Researcher: The site's most distinctive residue is a leucine on one of the target's helices, against which two side chains of our 64-residue minibinder rest. The target is the IIA component of a fructose-specific PTS system.

Target sequence: MAETMDTAALAEVLDPRIIVTGLEAKGKEDVFRDLADRLEAARYVADADSFIDAIHEREQQGATGIGGYVAIPHGRSDTVKRNGVAVAVLKDEIPWESLDDTGAKVVVLFAVGSDDEGSKRHLQLLSLFARRLAKADVVKSLIAATDVDQVKAALLND

Starting binder: MSLRQLRKALAADPQEIIIHKFIRKGLGSKRSKKVIENYIEEVKARYRRHLRMYKKAKAEGKPD

Predicted structure:
């Protein structure tokens, strides 16, 4: 069924090198720095600073918080050499512009190549995560996760 | 599908629509917006099917 294929697709994109739990952050900029550095170290992006600039361009266009303590920011840039999805579970809620009055405790950051293939892949990954993040028990499990295995379990297990 | 599975789907399908509408508003190209619009319509159809299945299961007295 569609959810079974989603599980296989999620398993292929979930990379422990760009997943962090218990992240101490005072605001969204700390999260962007941490995740961009991880994406650079894992060679998803060539230059973390350029990627952060691209994230800021998106943040200026409107809220990236989808409500329920979840944010889905992205950066679209030539510095993205491989589309990827970085995940941070924060130690404490931080301020984030959202559809509701919540901030963020879970940040799912999309690295997006600027070409047509990057755009197609982004849409696929965004919808894939949106289907999981629509489930209240998945979000609850993500917020409670204390290690990478628990993050993966929350996203992969029904 | 069990009643429990159907109840979860009926809660999640509307949320999936909300998130995809939010995503659509952030997209820059008409082509990408159309892809998301088509998917939203698929989720709406799926929600209607789940609702019918849930009502049938309740009418048959299946446990929660």
């Amino acid at each position: 069924m569609a959810e079974t294929m989603d599980t296989a697709a999620l398993a292929e994109v979930l990379d422990p090198r760009i997943i962090v739990t218990g992240l101490e952050a005072k605001g969204k900029e700390d999260v962007f720095r941490d995740l961009a550095d991880r994406l650079e170290a894992a060679r998803y992006v060539a230059d973390a600073d350029s990627f952060i600039d691209a994230i800021h361009e998106r943040e200026q266009q409107g809220a990236t918080g989808i409500g329920g303590y979840v944010a889905i920011p992205h950066g679209r840039s030539d510095t993205v050499k491989r589309n990827g999805v970085a995940v941070a579970v924060l130690k404490d809620e931080i301020p984030w512009e959202s559809l509701d009055d919540t901030g963020a405790k879970v940040v799912v950051l999309f690295a997006v190549g600027s070409d047509d293939e990057g755009s197609k892949r982004h849409l696929q990954l965004l919808s894939l995560f949106a289907r999981r993040l629509a489930k209240a028990d998945v979000v609850k499990s993500l917020i409670a996760a204390t290690d990478v295995d628990q993050v993966k379990a929350a996203l992969l297990n029904d | 599908m069990s009643l429990r599975q159907l109840r979860k789907a009926l809660a999640a399908d509307p949320q999936e629509i909300i998130i995809h509408k939010f995503i659509r508003k952030g997209l820059g190209s008409k082509r990408s917006k159309k892809v998301i619009e088509n998917y939203i319509e698929e989720v709406k159809a799926r929600y209607r099917r789940h609702l019918r299945m849930y009502k049938k299961a309740k009418a048959e007295g299946k446990p929660d």

Modeller: That is the target's Leu123, met by the binder's Val35 and Ile36. Every structure and outcome here is computed, and none is measured. The starting design is our first baseline.

Researcher: The binder's Glu16, in its first helix, lies against the target's Arg131 and Ala134. True or false: Glu16 to Ile changes predicted binding very little.

Modeller: False; predicted binding deteriorates, and the variant cannot be placed reliably. Isoleucine may miss the benefit of a negative charge near Arg131.

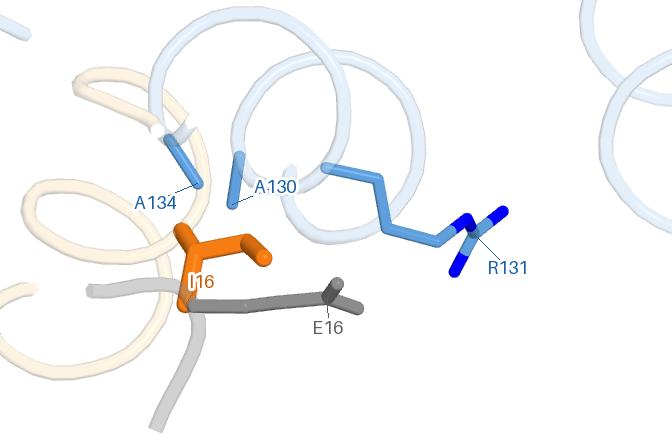
Glu16 to Ile, overlaid on the earlier pose by Arg131 and Ala134, with the old side chain gray, the new one orange and target residues blue. Here and below, any dashes link polar atoms that lie close in one sampled model; the description keeps to bonds found in a majority of the models.

Researcher: Does Glu16 to Asp, with Val35 to Gln at the target's Leu123, disrupt association?

Modeller: Yes, predicted association is disrupted, with no dependable placement. Aspartate keeps the charge but shortens the reach, while glutamine brings a polar group to a leucine. Either could be responsible.

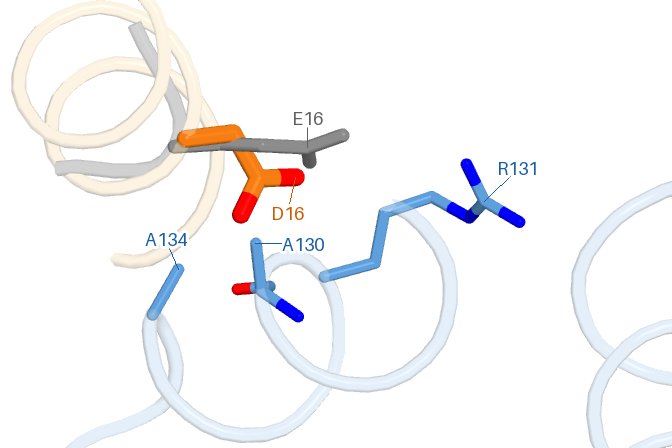
Glu16 to Asp, overlaid on the earlier pose near Arg131 and Ala134.

Researcher: The binder's Phe22 nestles among the target's Ala63, Thr64, Ile66, Ile72 and Leu99. Assuming Phe22 to Leu were built, would it beat the baseline?

Modeller: Probably not; it is predicted to fall short, and its position is uncertain. Leucine may cover less of this patch without offering hydrogen bonds in return.

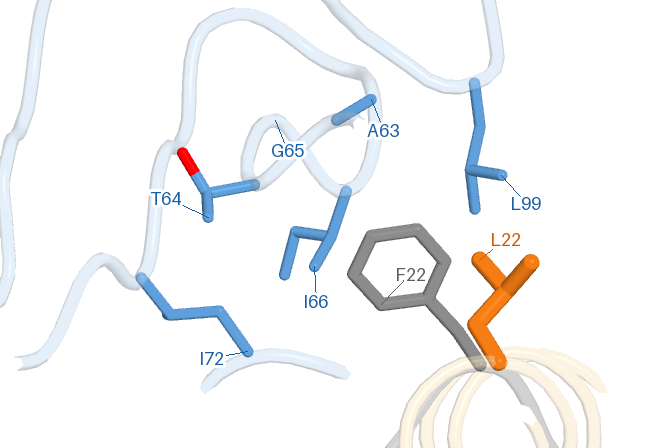
Phe22 to Leu, overlaid on the earlier pose among Ala63, Ile66 and Ile72.

Researcher: Leu27, in the binder's loop, only grazes the target's Leu123. With Leu27 to Arg, would binding get stronger?

Modeller: No, it is expected to weaken instead. No clear arrangement emerges, but a charge probably suits that hydrophobic neighbour poorly.

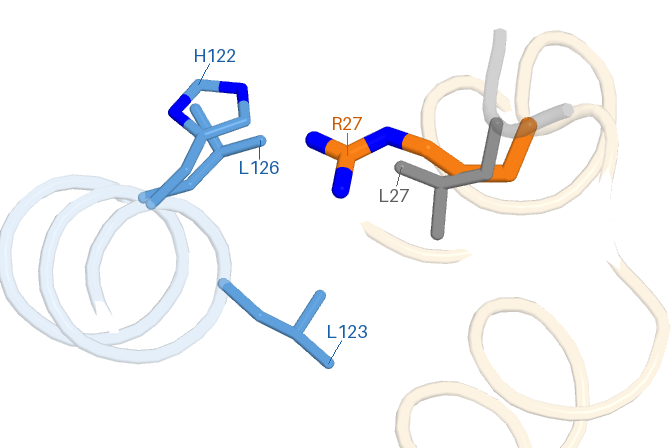
Leu27 to Arg, overlaid on the earlier pose near Leu123 and Leu126.

Researcher: Gly26 ends the binder's first helix and brushes the target's Gln61. How would Gly26 to Pro change engagement?

Modeller: It weakens predicted engagement and leaves the docking unresolved. Proline restricts the backbone and lacks an amide hydrogen, so it may distort the turn into the loop.

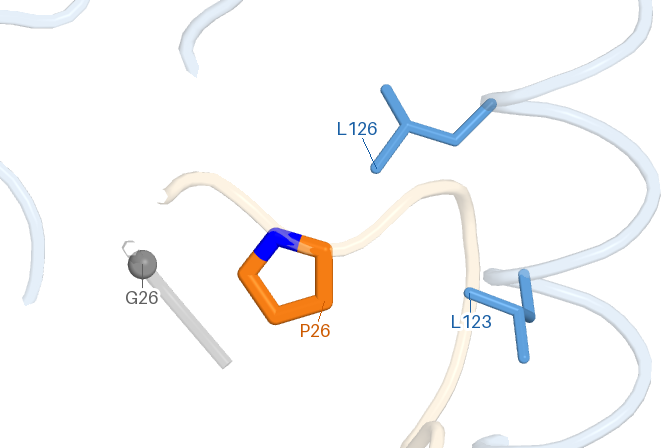
Gly26 to Pro, overlaid on the earlier pose near Leu123 and Leu126.

Researcher: Ile36, in the binder's second helix, leans on the target's Leu123. Is binding better after Ile36 to Val, or not?

Modeller: Not. It is predicted to be worse, without a trustworthy pose. The shorter side chain might give less support to the contact or to the binder's own fold.

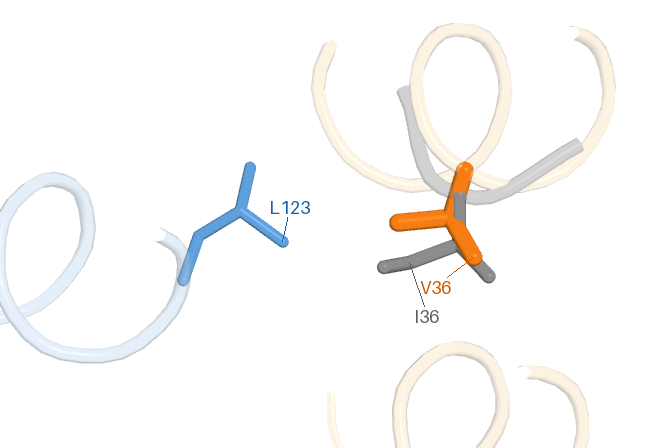
Ile36 to Val beside Leu123.

Researcher: The binder's Ile23 meets the target's Leu126, and Val35 meets Leu123. True or false: Ile23 to Asp with Val35 to Ile changes predicted binding very little.

Modeller: False; modelled binding deteriorates, and the contacts cannot be read. Burying a carboxylate against leucine is a plausible cost, though the two replacements aren't separated.

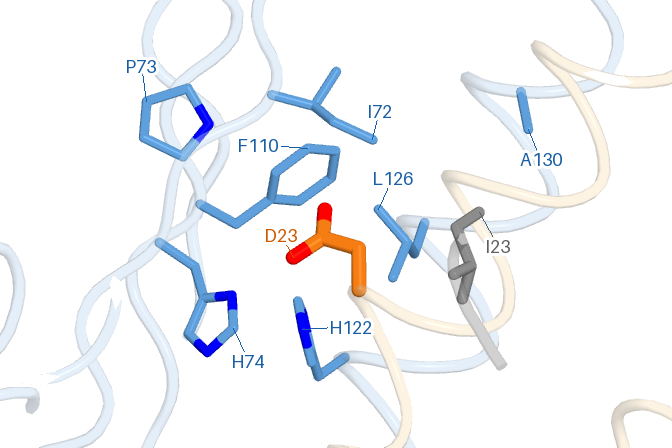
Ile23 to Asp, overlaid on the earlier pose near Ile72 and Leu126.

Researcher: Does Ile23 to Arg alone, at that same Leu126 contact, disrupt association?

Modeller: Yes, the prediction has it disrupted, with no settled placement. Variants carrying either charge fall behind, which suggests this position needs a nonpolar side chain.

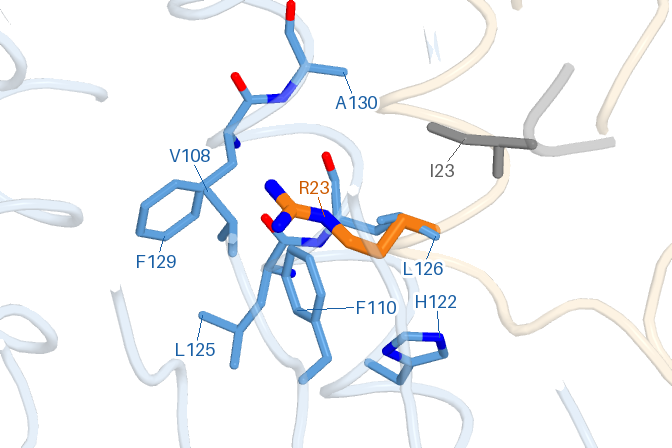
Ile23 to Arg, overlaid on the earlier pose near Phe110 and Leu126.

Researcher: The binder's Lys8 forms a salt bridge with the target's Asp137, and Phe22 occupies the Ile66 patch. Would a variant with Lys8 to Glu and Phe22 to Trp beat the baseline?

Modeller: Probably not; it is expected to fall short, and its docking is doubtful. Glutamate could repel Asp137, and tryptophan could crowd the patch.

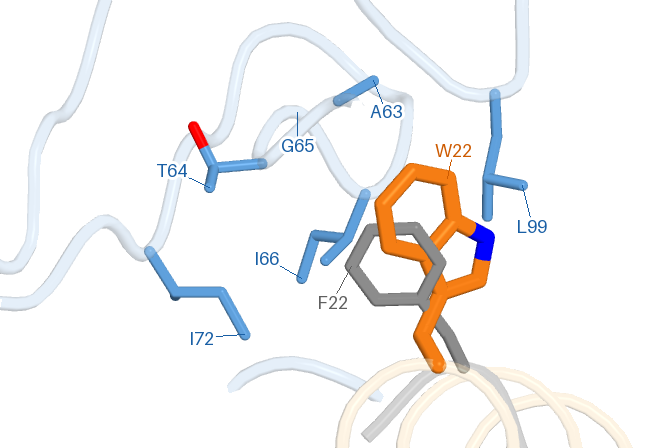
Phe22 to Trp among Ala63, Ile66, Ile72 and Leu99.

Researcher: The binder's Ala12 skims the target's Ala134 and Lys135, while Gln15 rests on Ala134. With Ala12 to Gly and Gln15 to Met, would binding get stronger?

Modeller: No, predicted binding weakens instead, and no firm pose appears. Glycine may loosen the helix, and methionine gives up a hydrogen-bonding amide.

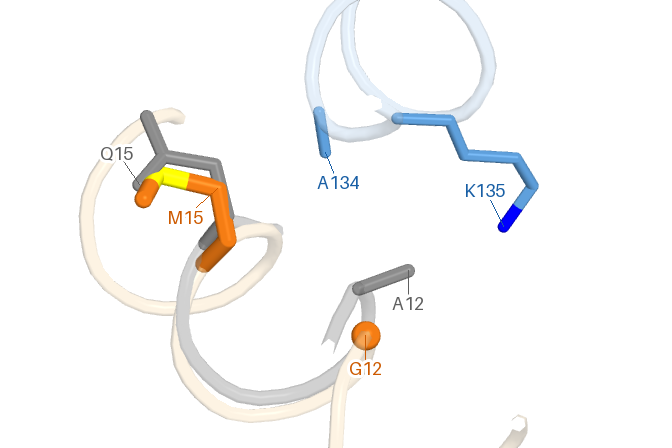
Gln15 to Met and Ala12 to Gly beside Ala134 and Lys135.

Researcher: How would Lys8 to Tyr, at the target's Asp137, with Val35 to Trp, at its Leu123, change engagement?

Modeller: It weakens computed engagement, leaving the orientation unclear. Tyrosine cannot form the salt bridge, and tryptophan may be too bulky. Their shares are unknown.

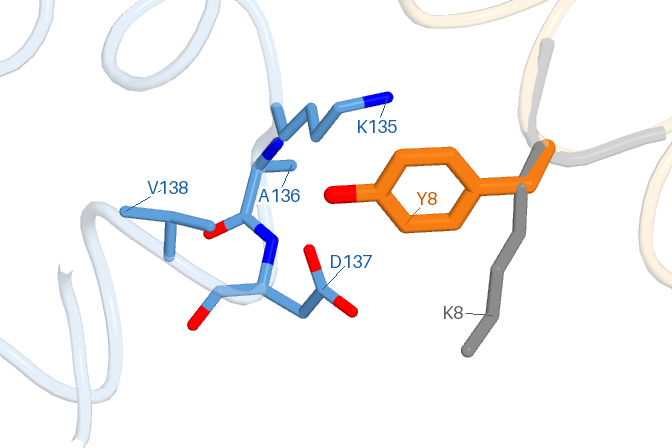
Lys8 to Tyr, overlaid on the earlier pose near Asp137.

Researcher: Take Lys8 to His and Phe22 to Leu, at the target's Asp137 and Ile66 patch respectively. Is binding better, or not?

Modeller: Not. The prediction is worse, with no reliable fit. Leucine already falls behind alone, and a shorter, mostly neutral histidine evidently doesn't rescue it.

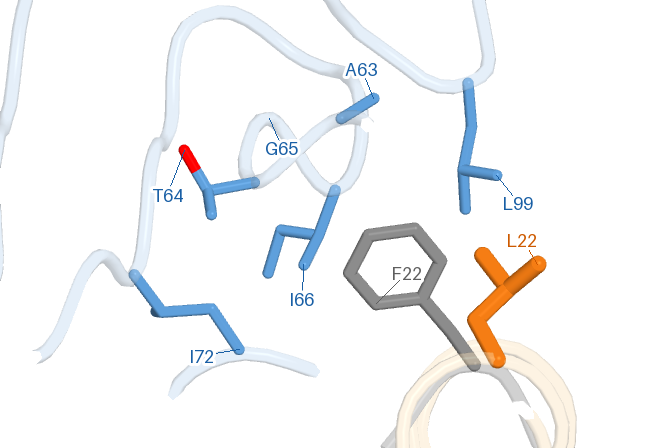
Phe22 to Leu, overlaid on the earlier pose near Ile66 and Leu99.

Researcher: In the binder's second helix, Ile36 touches the target's Leu123 and Tyr39 touches its Arg131. True or false: Ile36 to Met with Tyr39 to Phe changes predicted binding very little.

Modeller: False; predicted binding improves greatly, and both replacements enter the baseline. Phe39 lies against the target's Leu123 and Ser127, while Met36 only grazes Leu123. The binder's His20 gains contact with Ala130 and its Phe22 with Gly65, although its Arg46 comes near the like-charged Arg131. Losing the hydroxyl may let the ring settle against leucine, but neither replacement can be credited alone.

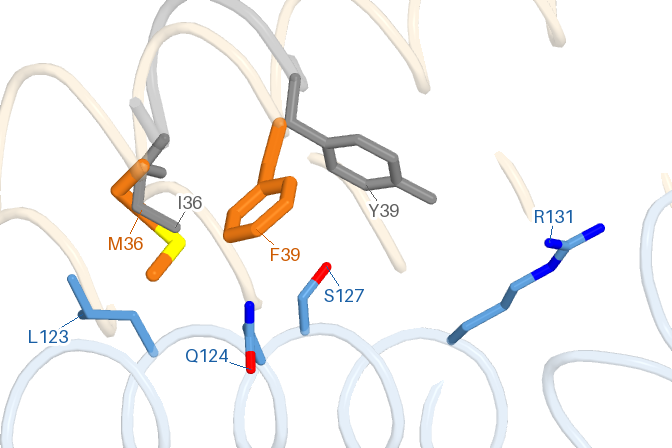
Tyr39 to Phe and Ile36 to Met near Leu123, Ser127 and Arg131.

Researcher: The binder's His20 hydrogen-bonds to the target's Ser127 and touches Ala130. Does His20 to Ser disrupt association with the new baseline's target site?

Modeller: Yes, predicted association is severely disrupted, and the placement becomes unreliable. Serine is probably too short to supply the ring's hydrogen bond and surface contact.

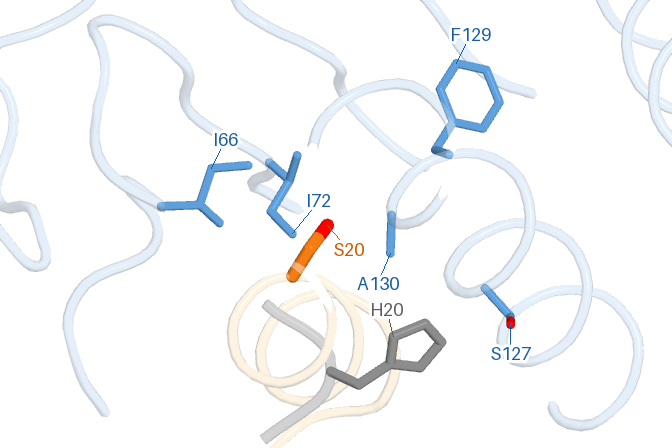
His20 to Ser, overlaid on the earlier pose near Ser127 and Ala130.

Researcher: The binder's Glu16 still meets the target's Arg131 and Ala134, and Phe22 covers Ala63 through Ile66, plus Leu99. Would Glu16 to Ala with Phe22 to Arg beat the baseline?

Modeller: Probably not; it is predicted to fall far short, with no credible docking. Alanine removes the acid near Arg131, and the new arginine may be repelled by the target's Arg58.

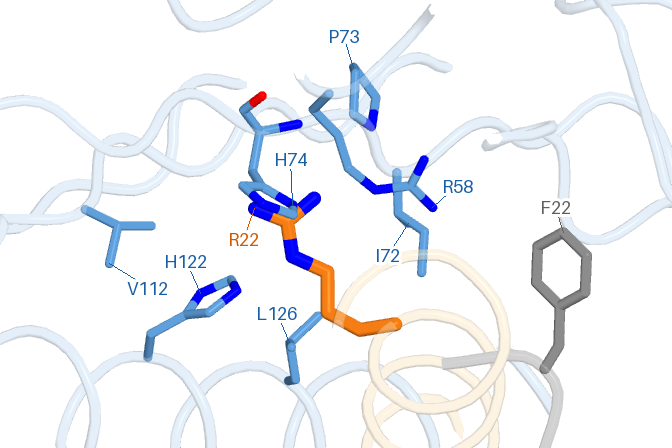
Phe22 to Arg, overlaid on the earlier pose near Arg58, Ile72 and His74.

Researcher: With Phe22 to Asn alone, on that same patch, would binding get stronger?

Modeller: Yes, it is predicted to get stronger, and Asn22 joins the baseline. It hydrogen-bonds to the target's Arg58 through both backbone and side chain, bonds to Ala63's backbone, and touches Ile66 and Ile72. The binder's Gln15 gains a hydrogen bond to Ile66's backbone, Glu16 reaches Ala130 and Lys25 reaches Arg58. Its Ile23 loses contact with Ile72, and Arg46 no longer presses on Arg131. A small neutral amide seems to satisfy polar partners here in a way leucine, tryptophan and arginine may not.

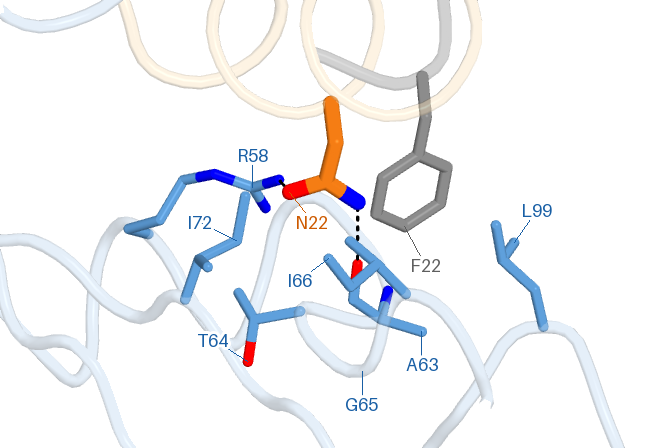
Phe22 to Asn among Arg58, Ala63, Ile66 and Ile72.

Researcher: Ser32, in the binder's second helix, sits against the target's Leu123. How would Ser32 to Gln change engagement?

Modeller: It weakens predicted engagement sharply. Gln32 keeps Leu123 and hydrogen-bonds to the backbone of the target's Asp115, and the binder's Ser29 bonds to Asp116. However, binder Glu16 loses Ala134, Asn22 loses Ile66, and Lys25 loses Gln61 while facing Arg58's like charge. The longer side chain may shift the whole binder, costing more than the new bonds return.

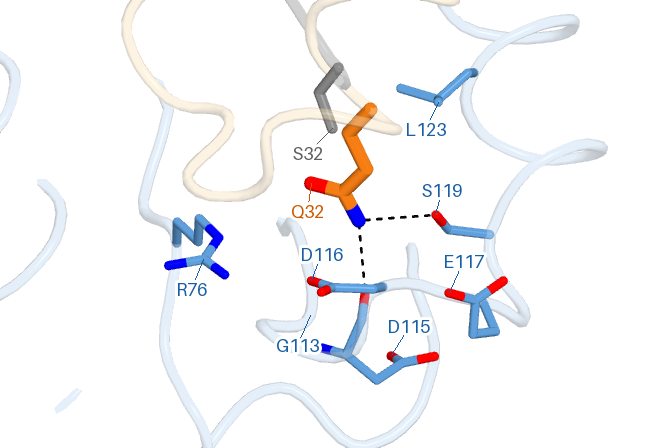
Ser32 to Gln near Asp115, Asp116 and Leu123.

Researcher: The binder's Gln15 bonds to the target's Ile66 backbone and touches Ala134, while Phe39 covers Leu123, Gln124 and Ser127. Is binding better after Gln15 to Met with Phe39 to Thr, or not?

Modeller: Not. It is predicted to be worse. Met15 keeps Ala134 but loses the hydrogen bond, and Thr39 merely brushes Ser127. Both losses could contribute.

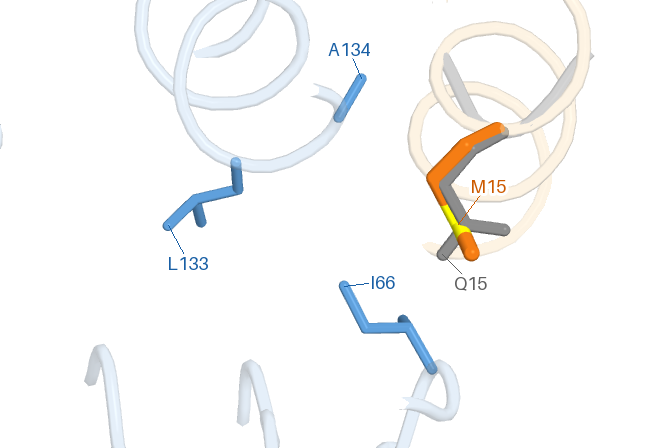
Gln15 to Met near Ile66, Leu133 and Ala134.

Researcher: Which design comes out best overall?

Modeller: The one carrying Phe22 to Asn, Ile36 to Met and Tyr39 to Phe. Its predicted binding is far better than the start's, and its interface is modelled with confidence.

Final binder: MSLRQLRKALAADPQEIIIHKNIRKGLGSKRSKKVMENFIEEVKARYRRHLRMYKKAKAEGKPD

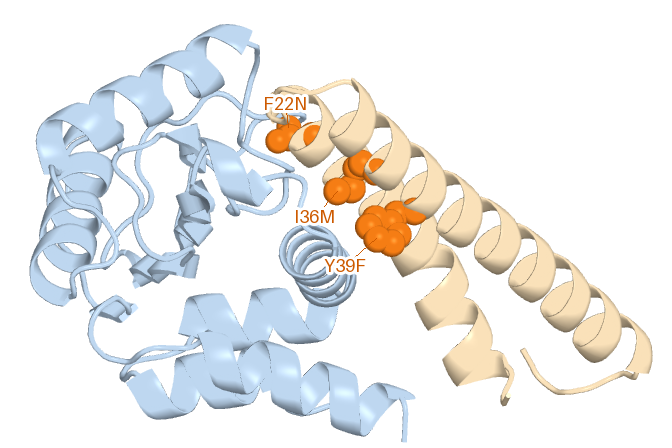
The final complex, with the target pale blue, the binder pale orange and side chains that differ from the start as orange spheres.

Researcher: What does this target want from a binder?

Modeller: The predictions favor hydrophobic contacts framed by well-placed polar ones. The binder's Ile19 meets the target's Ile66, Ala130, Leu133 and Ala134, and Ile23 meets Leu126. Binder Leu27, a small Ser32, Val35 and the Phe39 ring surround the target's Leu123, with Phe39 supported only in combination with Met36.

On the polar side, they favor binder Asn22 for the target's Arg58 and Ala63, His20 for Ser127, and Glu16 near Arg131. Binder Gln15 for Ile66's backbone and Lys8 for Asp137 also look useful, though they are replaced only in pairs. The binder's backbone at Gly26, Gly28 and Ser29 adds hydrogen bonds to the target's Arg76 and Glu117.

They disfavor charge at binder positions 23 and 27, proline at 26, a longer side chain at 32, and shrinking the rings at 20 and 39. An added hydrogen bond is unlikely to help if it unseats the rest of the interface.